Stepwise mutation of a minibinder against a LysR substrate-binding domain

The target is a LysR substrate-binding domain-containing protein from Limosilactobacillus fermentum.

Target sequence: MEVAHQELSRAKQERIRFGLPPIIGNYFFPAYTPALLAAGLLQRLEVEDHGSRELTKMLAHGIIDMALLGSLAPLQQDSFSTQVITRAPIQIIVAPDHPLATQTAGVSFQDLKKEPFITLANEYVHAQAFHQVSRAAGVRPKVVFKTHDVHVLKTLVAKNSGISFLTTLALEPQDHLVALPLLDLGAPEFIISVATRANRLLSAPGQNLWNLLTSKGN

Starting binder sequence: MTEREELYDLVESFMYKLEQQSGIPMAEQNFGEVFKLVYEEAKPLFPDFTKKEIFEVYLEVWEKFQ

A model of the two together, with the target as the first chain:
């Protein structure tokens, strides 16, 4: 093997194929871009934008090197090394002119049983969270629309086509949406973890990224 | 959506949750043990569905995961 090919192979090994769900991207880039630039890591990221289920498969099959994954409980999988890096509330999202919007202290899920809901598709953590709170409250609000696209969801909620249950990490000030805490005991939170394959060494930049992401937990 | 479609959505979403929490692909899990968990999850929200009716929806979702 020629030296030039070895050097090109090492250069490719210095990139990080990084899985990032779109919802988590809204949190990740504002929170980490300054640190990533300072560490020389931003230009090394090759981002794959998929939901957590697809990224889990891609990670297991070696298509990506590292991912951020969303869940309702800390991940515990023998095939992966994982660490929780942050938690965020999942809240009831309404338009500013919705009658519920003035209930800033929060709402109970029982009070929402007549409200039409817009949810993410069933493979997404937020759909799981919706069904979990429905089960705990013993009520089943009608789902009138499901989407794979958070922006479609936010647009429909903003137009009073329904309400939703979404992590506050997905909200931006320009969305003009109101987030209301869920008062129900044991309401789920959105957990973000970083994950790699358990039996595989990270490249030097991969290890630097892992250290950067895991050093903020305290 | 019909009530049966709502049941399908709940069952499918719950089976995705079980897959993520265990780290075991649904196709590799025990068919009977998963149904037990599905039934316990679904029945309180769908009290008018019989166990047979919930099982039929479960089977449809199970086949999708295969």
């Amino acid at each position: 093997m020629e030296v030039a090919h070895q050097e090109l192979s090492r250069a490719k090994q210095e990139r990080i194929r990084f899985g990032l769900p779109p919802i988590i991207g809204n949190y990740f880039f504002p929170a980490y871009t300054p640190a990533l630039l300072a560490a020389g890591l931003l230009q090394r990221l090759e981002v794959e934008d998929h939901g957590s289920r697809e990224l889990t498969k891609m990670l297991a099959h070696g298509i990506i090197d590292m991912a951020l994954l969303g869940s309702l409980a800390p991940l515990q999988q023998d095939s992966f090394s994982t660490q929780v890096i942050t938690r965020a509330p999942i809240q009831i999202i309404v338009a500013p002119d919705h009658p519920l919007a003035t209930q800033t202290a929060g709402v109970s899920f029982q009070d929402l049983k007549k409200e039409p809901f817009i949810t993410l598709a069933n493979e997404y953590v937020h759909a799981q969270a919706f069904h979990q709170v429905s089960r705990a409250a013993g009520v089943r609000p009608k789902v009138v629309f499901k989407t794979h696209d958070v922006h479609v969801l936010k647009t429909l909620v903003a137009k009073n086509s329904g309400i939703s249950f979404l992590t506050t990490l997905a909200l931006e000030p320009q969305d003009h949406l109101v987030a209301l805490p869920l008062l129900d005991l044991g309401a789920p939170e959105f957990i973000i973890s970083v994950a790699t394959r358990a039996n595989r060494l990270l490249s030097a930049p991969g290890q630097n990224l892992w250290n950067l992401l895991t050093s903020k937990g305290n | 959506m019909t009530e049966r479609e709502e049941l399908y959505d709940l069952v499918e979403s719950f089976m995705y949750k079980l897959e993520q929490q265990s780290g075991i692909p649904m196709a590799e899990q025990n068919f009977g043990e998963v149904f037990k968990l599905v039934y316990e999850e679904a029945k309180p929200l769908f009290p008018d569905f019989t166990k047979k009716e919930i099982f039929e929806v479960y089977l449809e979702v199970w086949e999708k995961f295969q």

Every structure and binding effect described here is predicted by computation, and none has been measured.

Consider L10Y/Q20S/F46D in the starting binder. Does it raise, lower, or preserve predicted binding? It lowers it sharply, leaving no reliable pose. Binder Q20, in helix 1, hydrogen-bonds to the backbone of target G70, and loop residue F46 rests on target R140. A short serine and a charged aspartate may not replace them, while tyrosine adds bulk near target H131. The starting design remains the parent sequence, the best so far, on which each step builds.

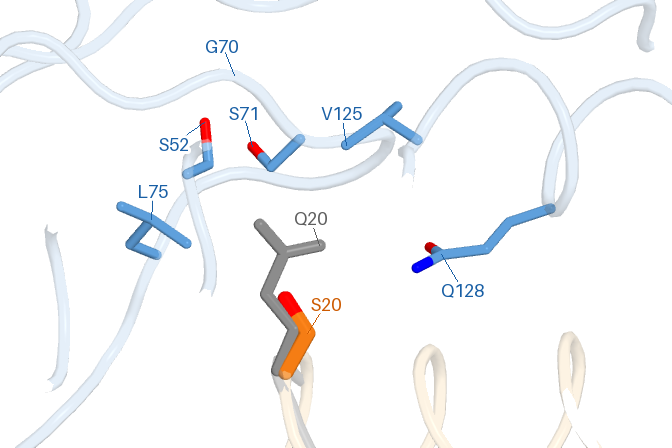
Q20S overlaid on the earlier pose near target G70, S71 and Q128, with the old side chain gray, the new one orange and target residues blue. Dashes in these pictures mark polar contacts in a single prediction; only those that persist from model to model count as bonds in the text.

Does the K17Y variant still hold onto the target as well as before? Yes, and it is predicted to hold far better. In helix 1, lysine lay against target Q128 and hydrogen-bonded to Q132. Tyrosine gives up that bond but reaches target L72 as well as Q128, suggesting that a broad ring suits this partly greasy patch. K17Y enters the parent sequence.

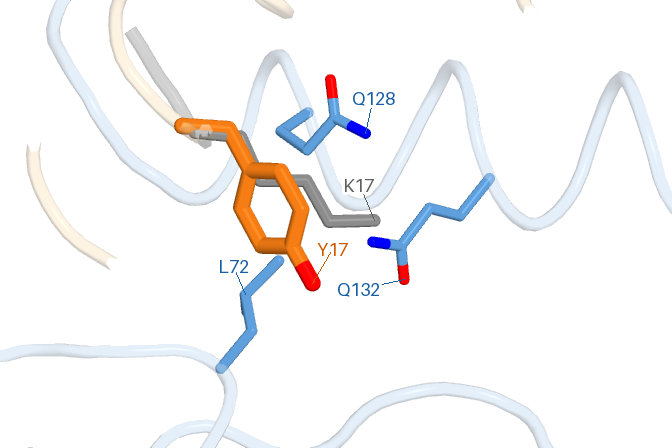
K17Y beside target L72, Q128 and Q132.

With S13L/P44F/L45F, is predicted binding tightened or loosened? Seemingly neither. Binder L13 trades serine's hydrogen bond to target Q128 for packing that extends to H131. In helix 2, F44 covers target R135 and G138, where proline only grazed R135. However, F45 loses a backbone hydrogen bond to target R140, and binder E3 and E6 lose their salt bridges to it. Gains and losses may cancel, and the parent sequence stands.

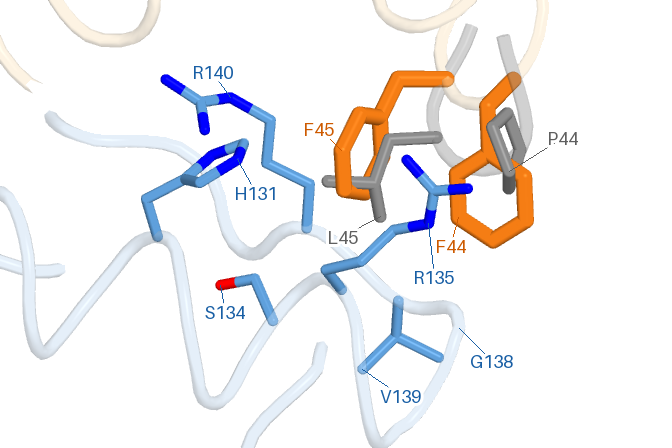
P44F and L45F near target R135, G138 and R140.

Should P25I/P44F/L45F be avoided? No, it boosts predicted binding and becomes the parent sequence. F44 again covers target R135 and G138, while F45 adds V139 to its neighbors S134, R135 and R140. The binder shifts, so target R140 leaves binder E3 and E6 for D9, L10 and S13. Loop position 25 makes no lasting target contact with either side chain, so the contacts do not fully explain why this combination beats the previous one.

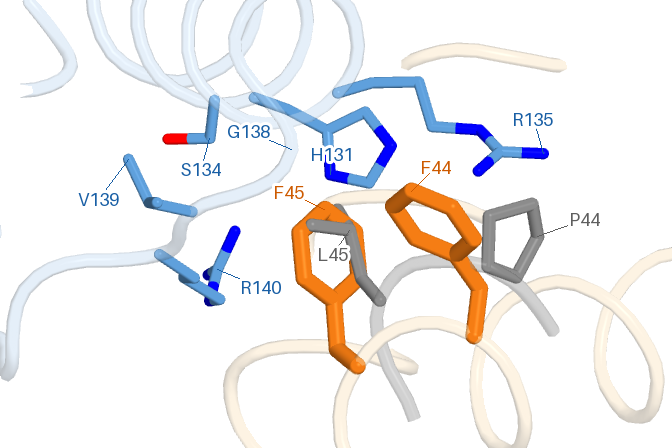
P44F and L45F beside target S134, R135, G138, V139 and R140.

How does Y16S/Y17E/F45L compare with the parent sequence? It is predicted to underperform badly, with no dependable pose, and is discarded. Binder Y16 spans target R53, N122 and E123, and Y17 lies on Q128. Leucine served at position 45 earlier, so losing the tyrosine rings is the likelier cause, though this step cannot separate the effects.

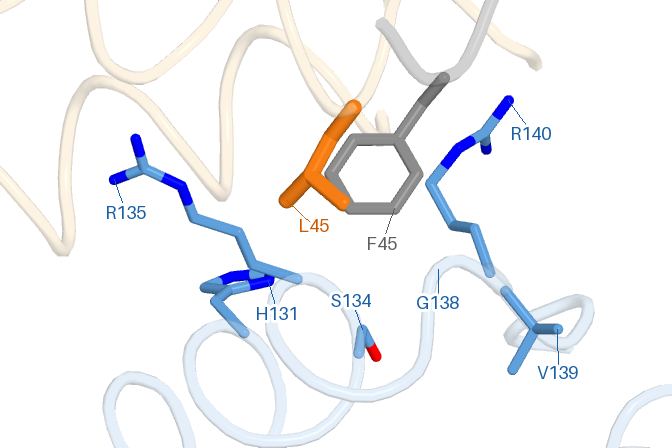
F45L near target S134, R135, V139 and R140.

Consider D9T/F14S/F44R. Does it raise, lower, or preserve predicted binding? It lowers it greatly, and no convincing pose emerges. Binder D9, in helix 1, forms salt bridges with target R140 and K146, which neutral threonine cannot do. F14S removes a ring from target H131, and F44R would put a positive charge beside target R135. Any of these could contribute, and none is kept.

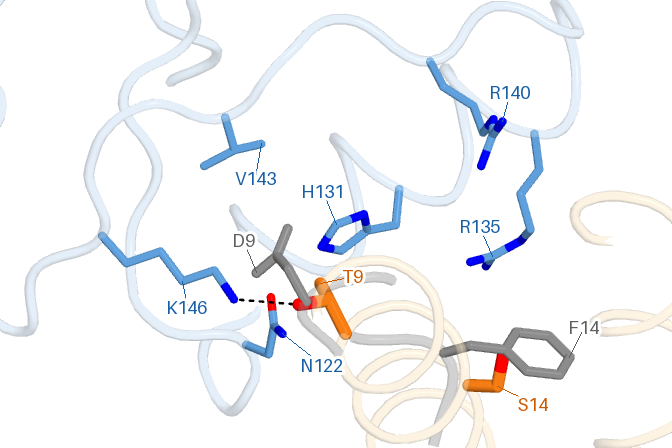
D9T and F14S near target N122, H131, R140 and K146.

Does the E12I/F14Y/E41Y variant hold on as well as the parent sequence? No, it is predicted to hold far less well and is dropped. Binder I12 cannot keep glutamate's hydrogen bond to target N122, and Y14 leaves target H131 and merely brushes Q128. In helix 2, Y41 gains a hydrogen bond to target Q128 but gives up glutamate's bond to H131 and salt bridge with R135. The pose shifts, perhaps because these polar anchors are gone.

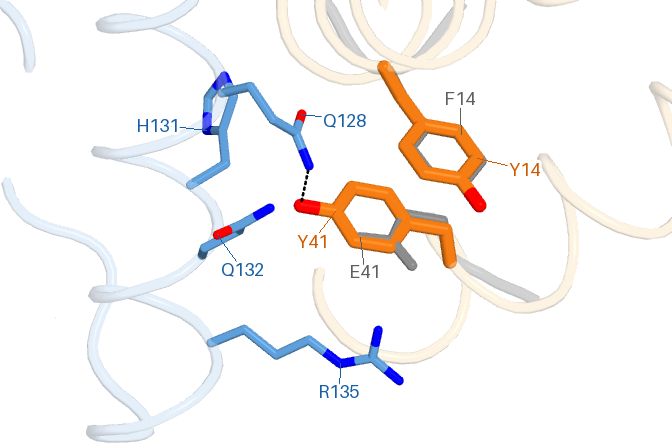
F14Y and E41Y near target Q128, H131 and R135, with the old binder overlaid on the new pose.

With D9E/E19R/F44R, is predicted binding tightened or loosened? Loosened severely, by the look of it, with no settled pose, so the parent sequence stays. Binder E19, in helix 1, pairs with target R53, so arginine there would replace attraction with repulsion, and R44 would again face target R135. D9E keeps its charge but lengthens the side chain, and its own effect is unknown.

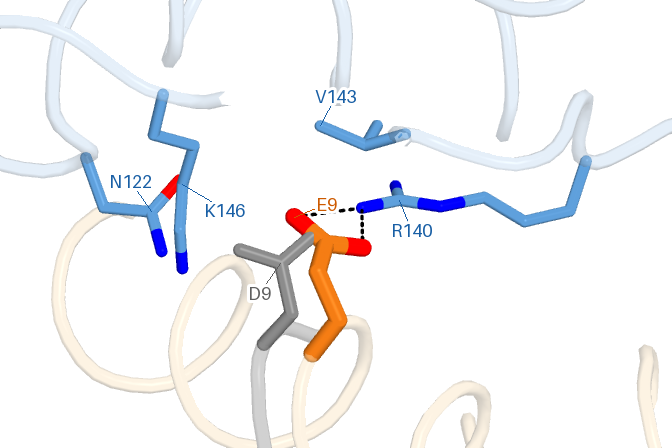
D9E near target N122, R140 and K146.

Should Y16H/Y17H/E19L be avoided? Yes, predicted binding drops steeply. Binder H16 keeps target N122 and E123 but loses R53, while H17 leaves target Q128 and only skims H131. L19 touches target R53 without the salt bridge. Histidine's smaller, more polar ring may be a poor substitute for tyrosine, although the lost charge could matter as much.

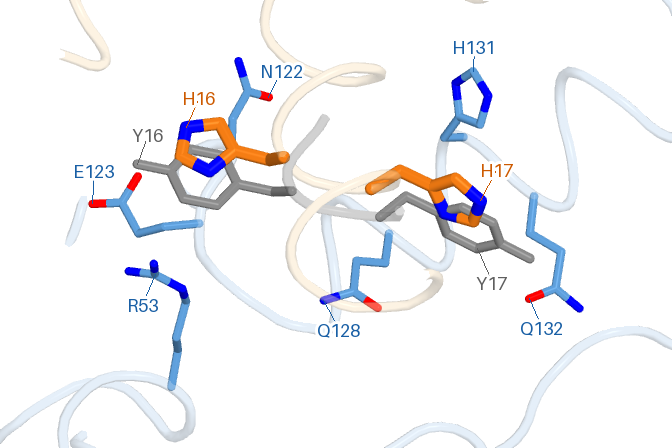
Y16H and Y17H near target R53, N122, E123, Q128 and H131.

How does E12A/E19F/F44S measure up against the parent sequence? It probably falls far short in predicted binding and is set aside. Binder F19 spreads over target R53, T56 and K57 but forfeits the salt bridge. A12 loses the hydrogen bond to target N122, S44 hardly reaches target R135, and the pose moves. The new ring evidently cannot offset the combined losses.

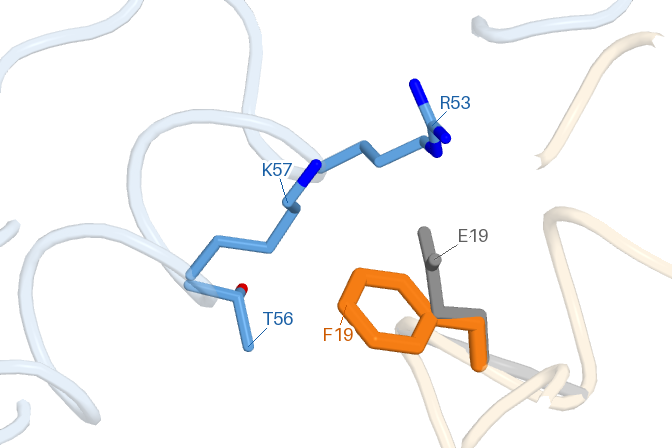
E19F beside target R53, T56 and K57, with the old binder overlaid on the new pose.

Consider E3R/S13L/F46Y. Does it raise, lower, or preserve predicted binding? It raises it, and all three mutations join the parent sequence. Binder L13 gives up serine's hydrogen bond to target R140 but nestles among N122, A127, Q128 and H131. Y46 now hydrogen-bonds to target R140, where phenylalanine had no steady contact, while position 3 stays off the target. Tyrosine may take over serine's polar job as leucine fills the space, which could explain why S13L brought no net gain in its earlier combination.

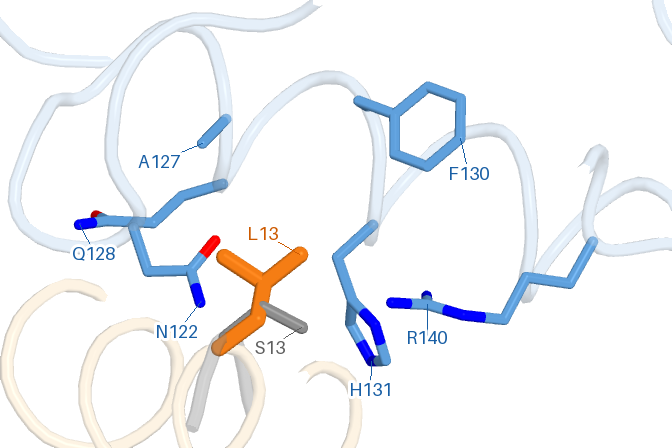
S13L among target N122, A127, Q128, H131 and R140.

Does the E12Q/F14E/Y46R variant still hold on as well as before? No, it is predicted to hold less well and is not kept. Binder Q12 preserves the hydrogen bond to target N122, so the other mutations seem likelier causes. E14 exchanges ring packing on target H131 for a hydrogen bond, and R46 loses contact with the like-charged target R140.

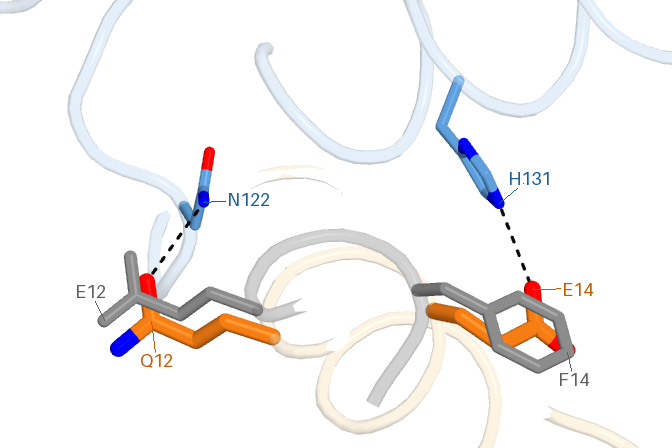
E12Q and F14E beside target N122 and H131.

With D9S/E12L/E41T, is predicted binding tightened or loosened? Loosened drastically, it appears, with no trustworthy pose, and the parent sequence is unchanged. These mutations strip away the binder's acidic partners for target N122, R140 and K146 on one side, and for H131 and R135 on the other. Neutral replacements probably leave this positively charged surface poorly matched.

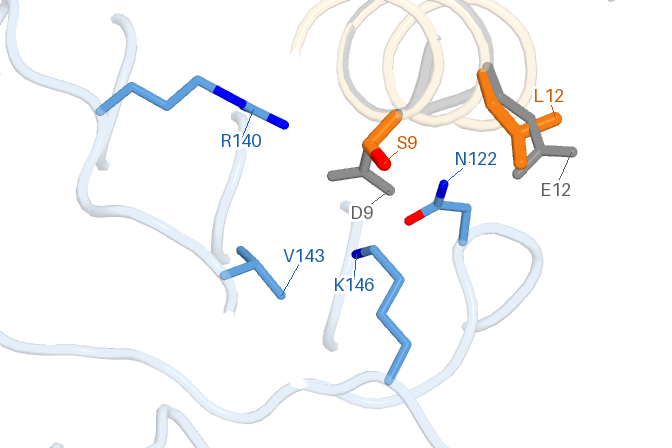
D9S and E12L overlaid on the earlier pose near target N122, R140 and K146.

Should L10E/F44W/F45Q be avoided? Yes, predicted binding falls a long way. Binder E10 gains a hydrogen bond to target H131 and a salt bridge with R140, but binder D9 loses its own bridge to that arginine. W44 and Q45 make only glancing contacts where the phenylalanines sat snugly. The new polar bonds do not appear to repay the lost packing.

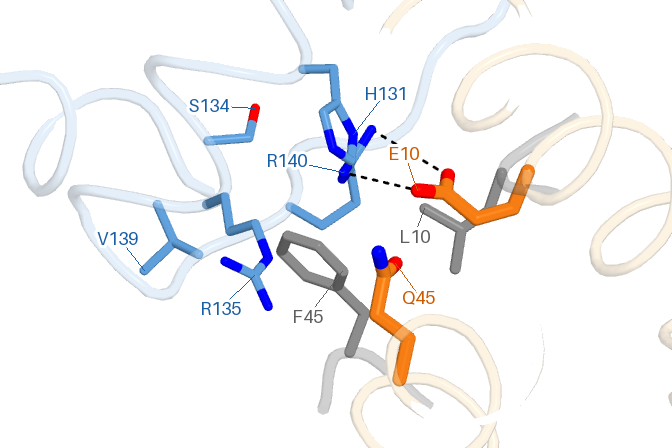
L10E and F45Q near target H131, R135 and R140.

How does Y16N/F45W/K52E fare against the parent sequence? It is predicted to underperform heavily and is discarded. The smaller binder N16 loses target R53 and Q128. W45 reaches target G138 but leaves H131, as does binder F14, so tryptophan may be too bulky to sit as phenylalanine does. Position 52, in helix 3, stays clear of the target.

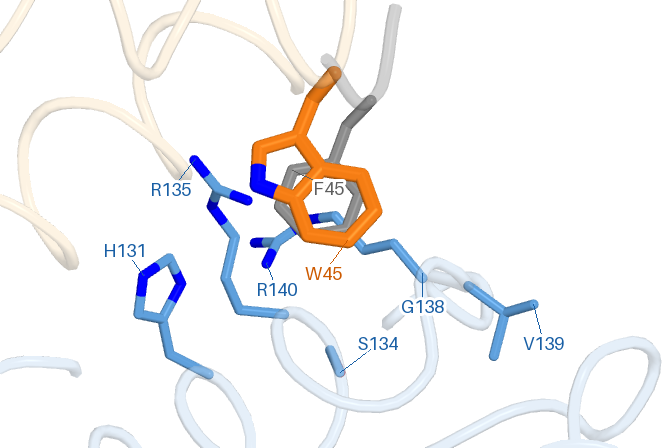
F45W near target H131, R135, G138 and R140.

Consider L13A/F44P/F45W. Does it raise, lower, or preserve predicted binding? It lowers it markedly, and the parent sequence stays. Binder A13 retains only target H131, P44 loses steady contact, and W45 slips off target H131, S134 and R135. Binder Y46 also loses its bond to target R140. Shrinking two side chains while enlarging another probably spoils the fit.

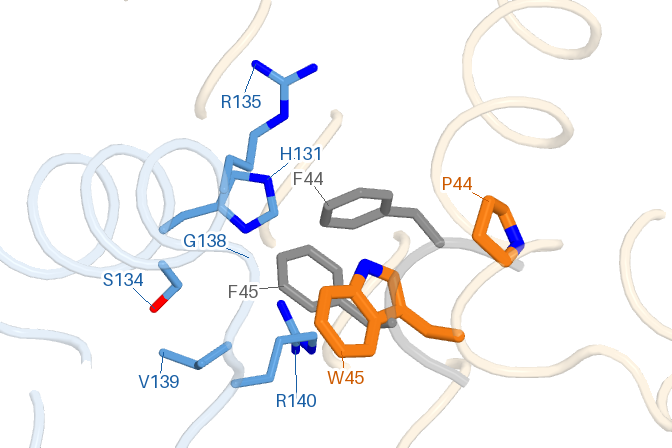
F44P and F45W near target S134, R135, G138 and R140.

The best design overall is therefore the parent sequence carrying E3R/S13L/K17Y/P25I/P44F/L45F/F46Y. It is predicted to bind far better than the starting binder, with a confidently modelled interface.

Final binder sequence: MTRREELYDLVELFMYYLEQQSGIIMAEQNFGEVFKLVYEEAKFFYPDFTKKEIFEVYLEVWEKFQ

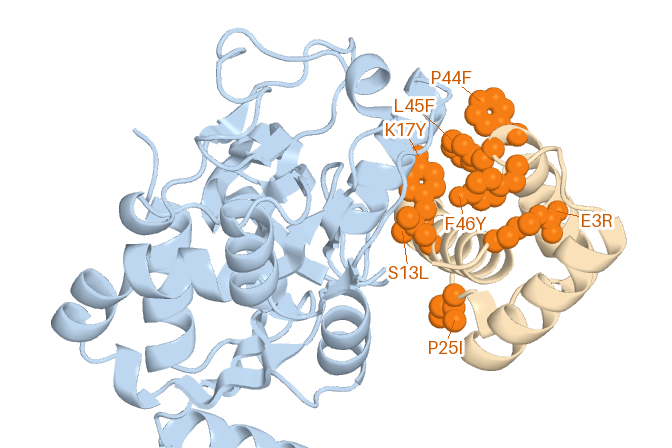
The final complex, with the target pale blue, the binder pale orange and the side chains that differ from the start as orange spheres.

The predictions favor a binder that combines close packing with acidic partners for the target's positive charges. In helix 1, they favor leucine at 13 against target A127 and H131, phenylalanine at 14 on H131, tyrosine at 16 across R53, N122 and E123, and tyrosine at 17 on Q128. In helix 2, they favor phenylalanines at 44 and 45 along target S134 to R140, followed by a tyrosine at 46 that hydrogen-bonds to R140. Around this core, binder D9 pairs with target R140 and K146, E19 with R53, and E41 with R135, while position 12 needs a hydrogen-bonding side chain for target N122.

The predictions argue against removing those acids, placing arginine opposite the target's arginines, shrinking the packing residues, or enlarging 44 and 45 to tryptophan. Only K17Y is tested alone, so the other preferences are inferences from combined mutations.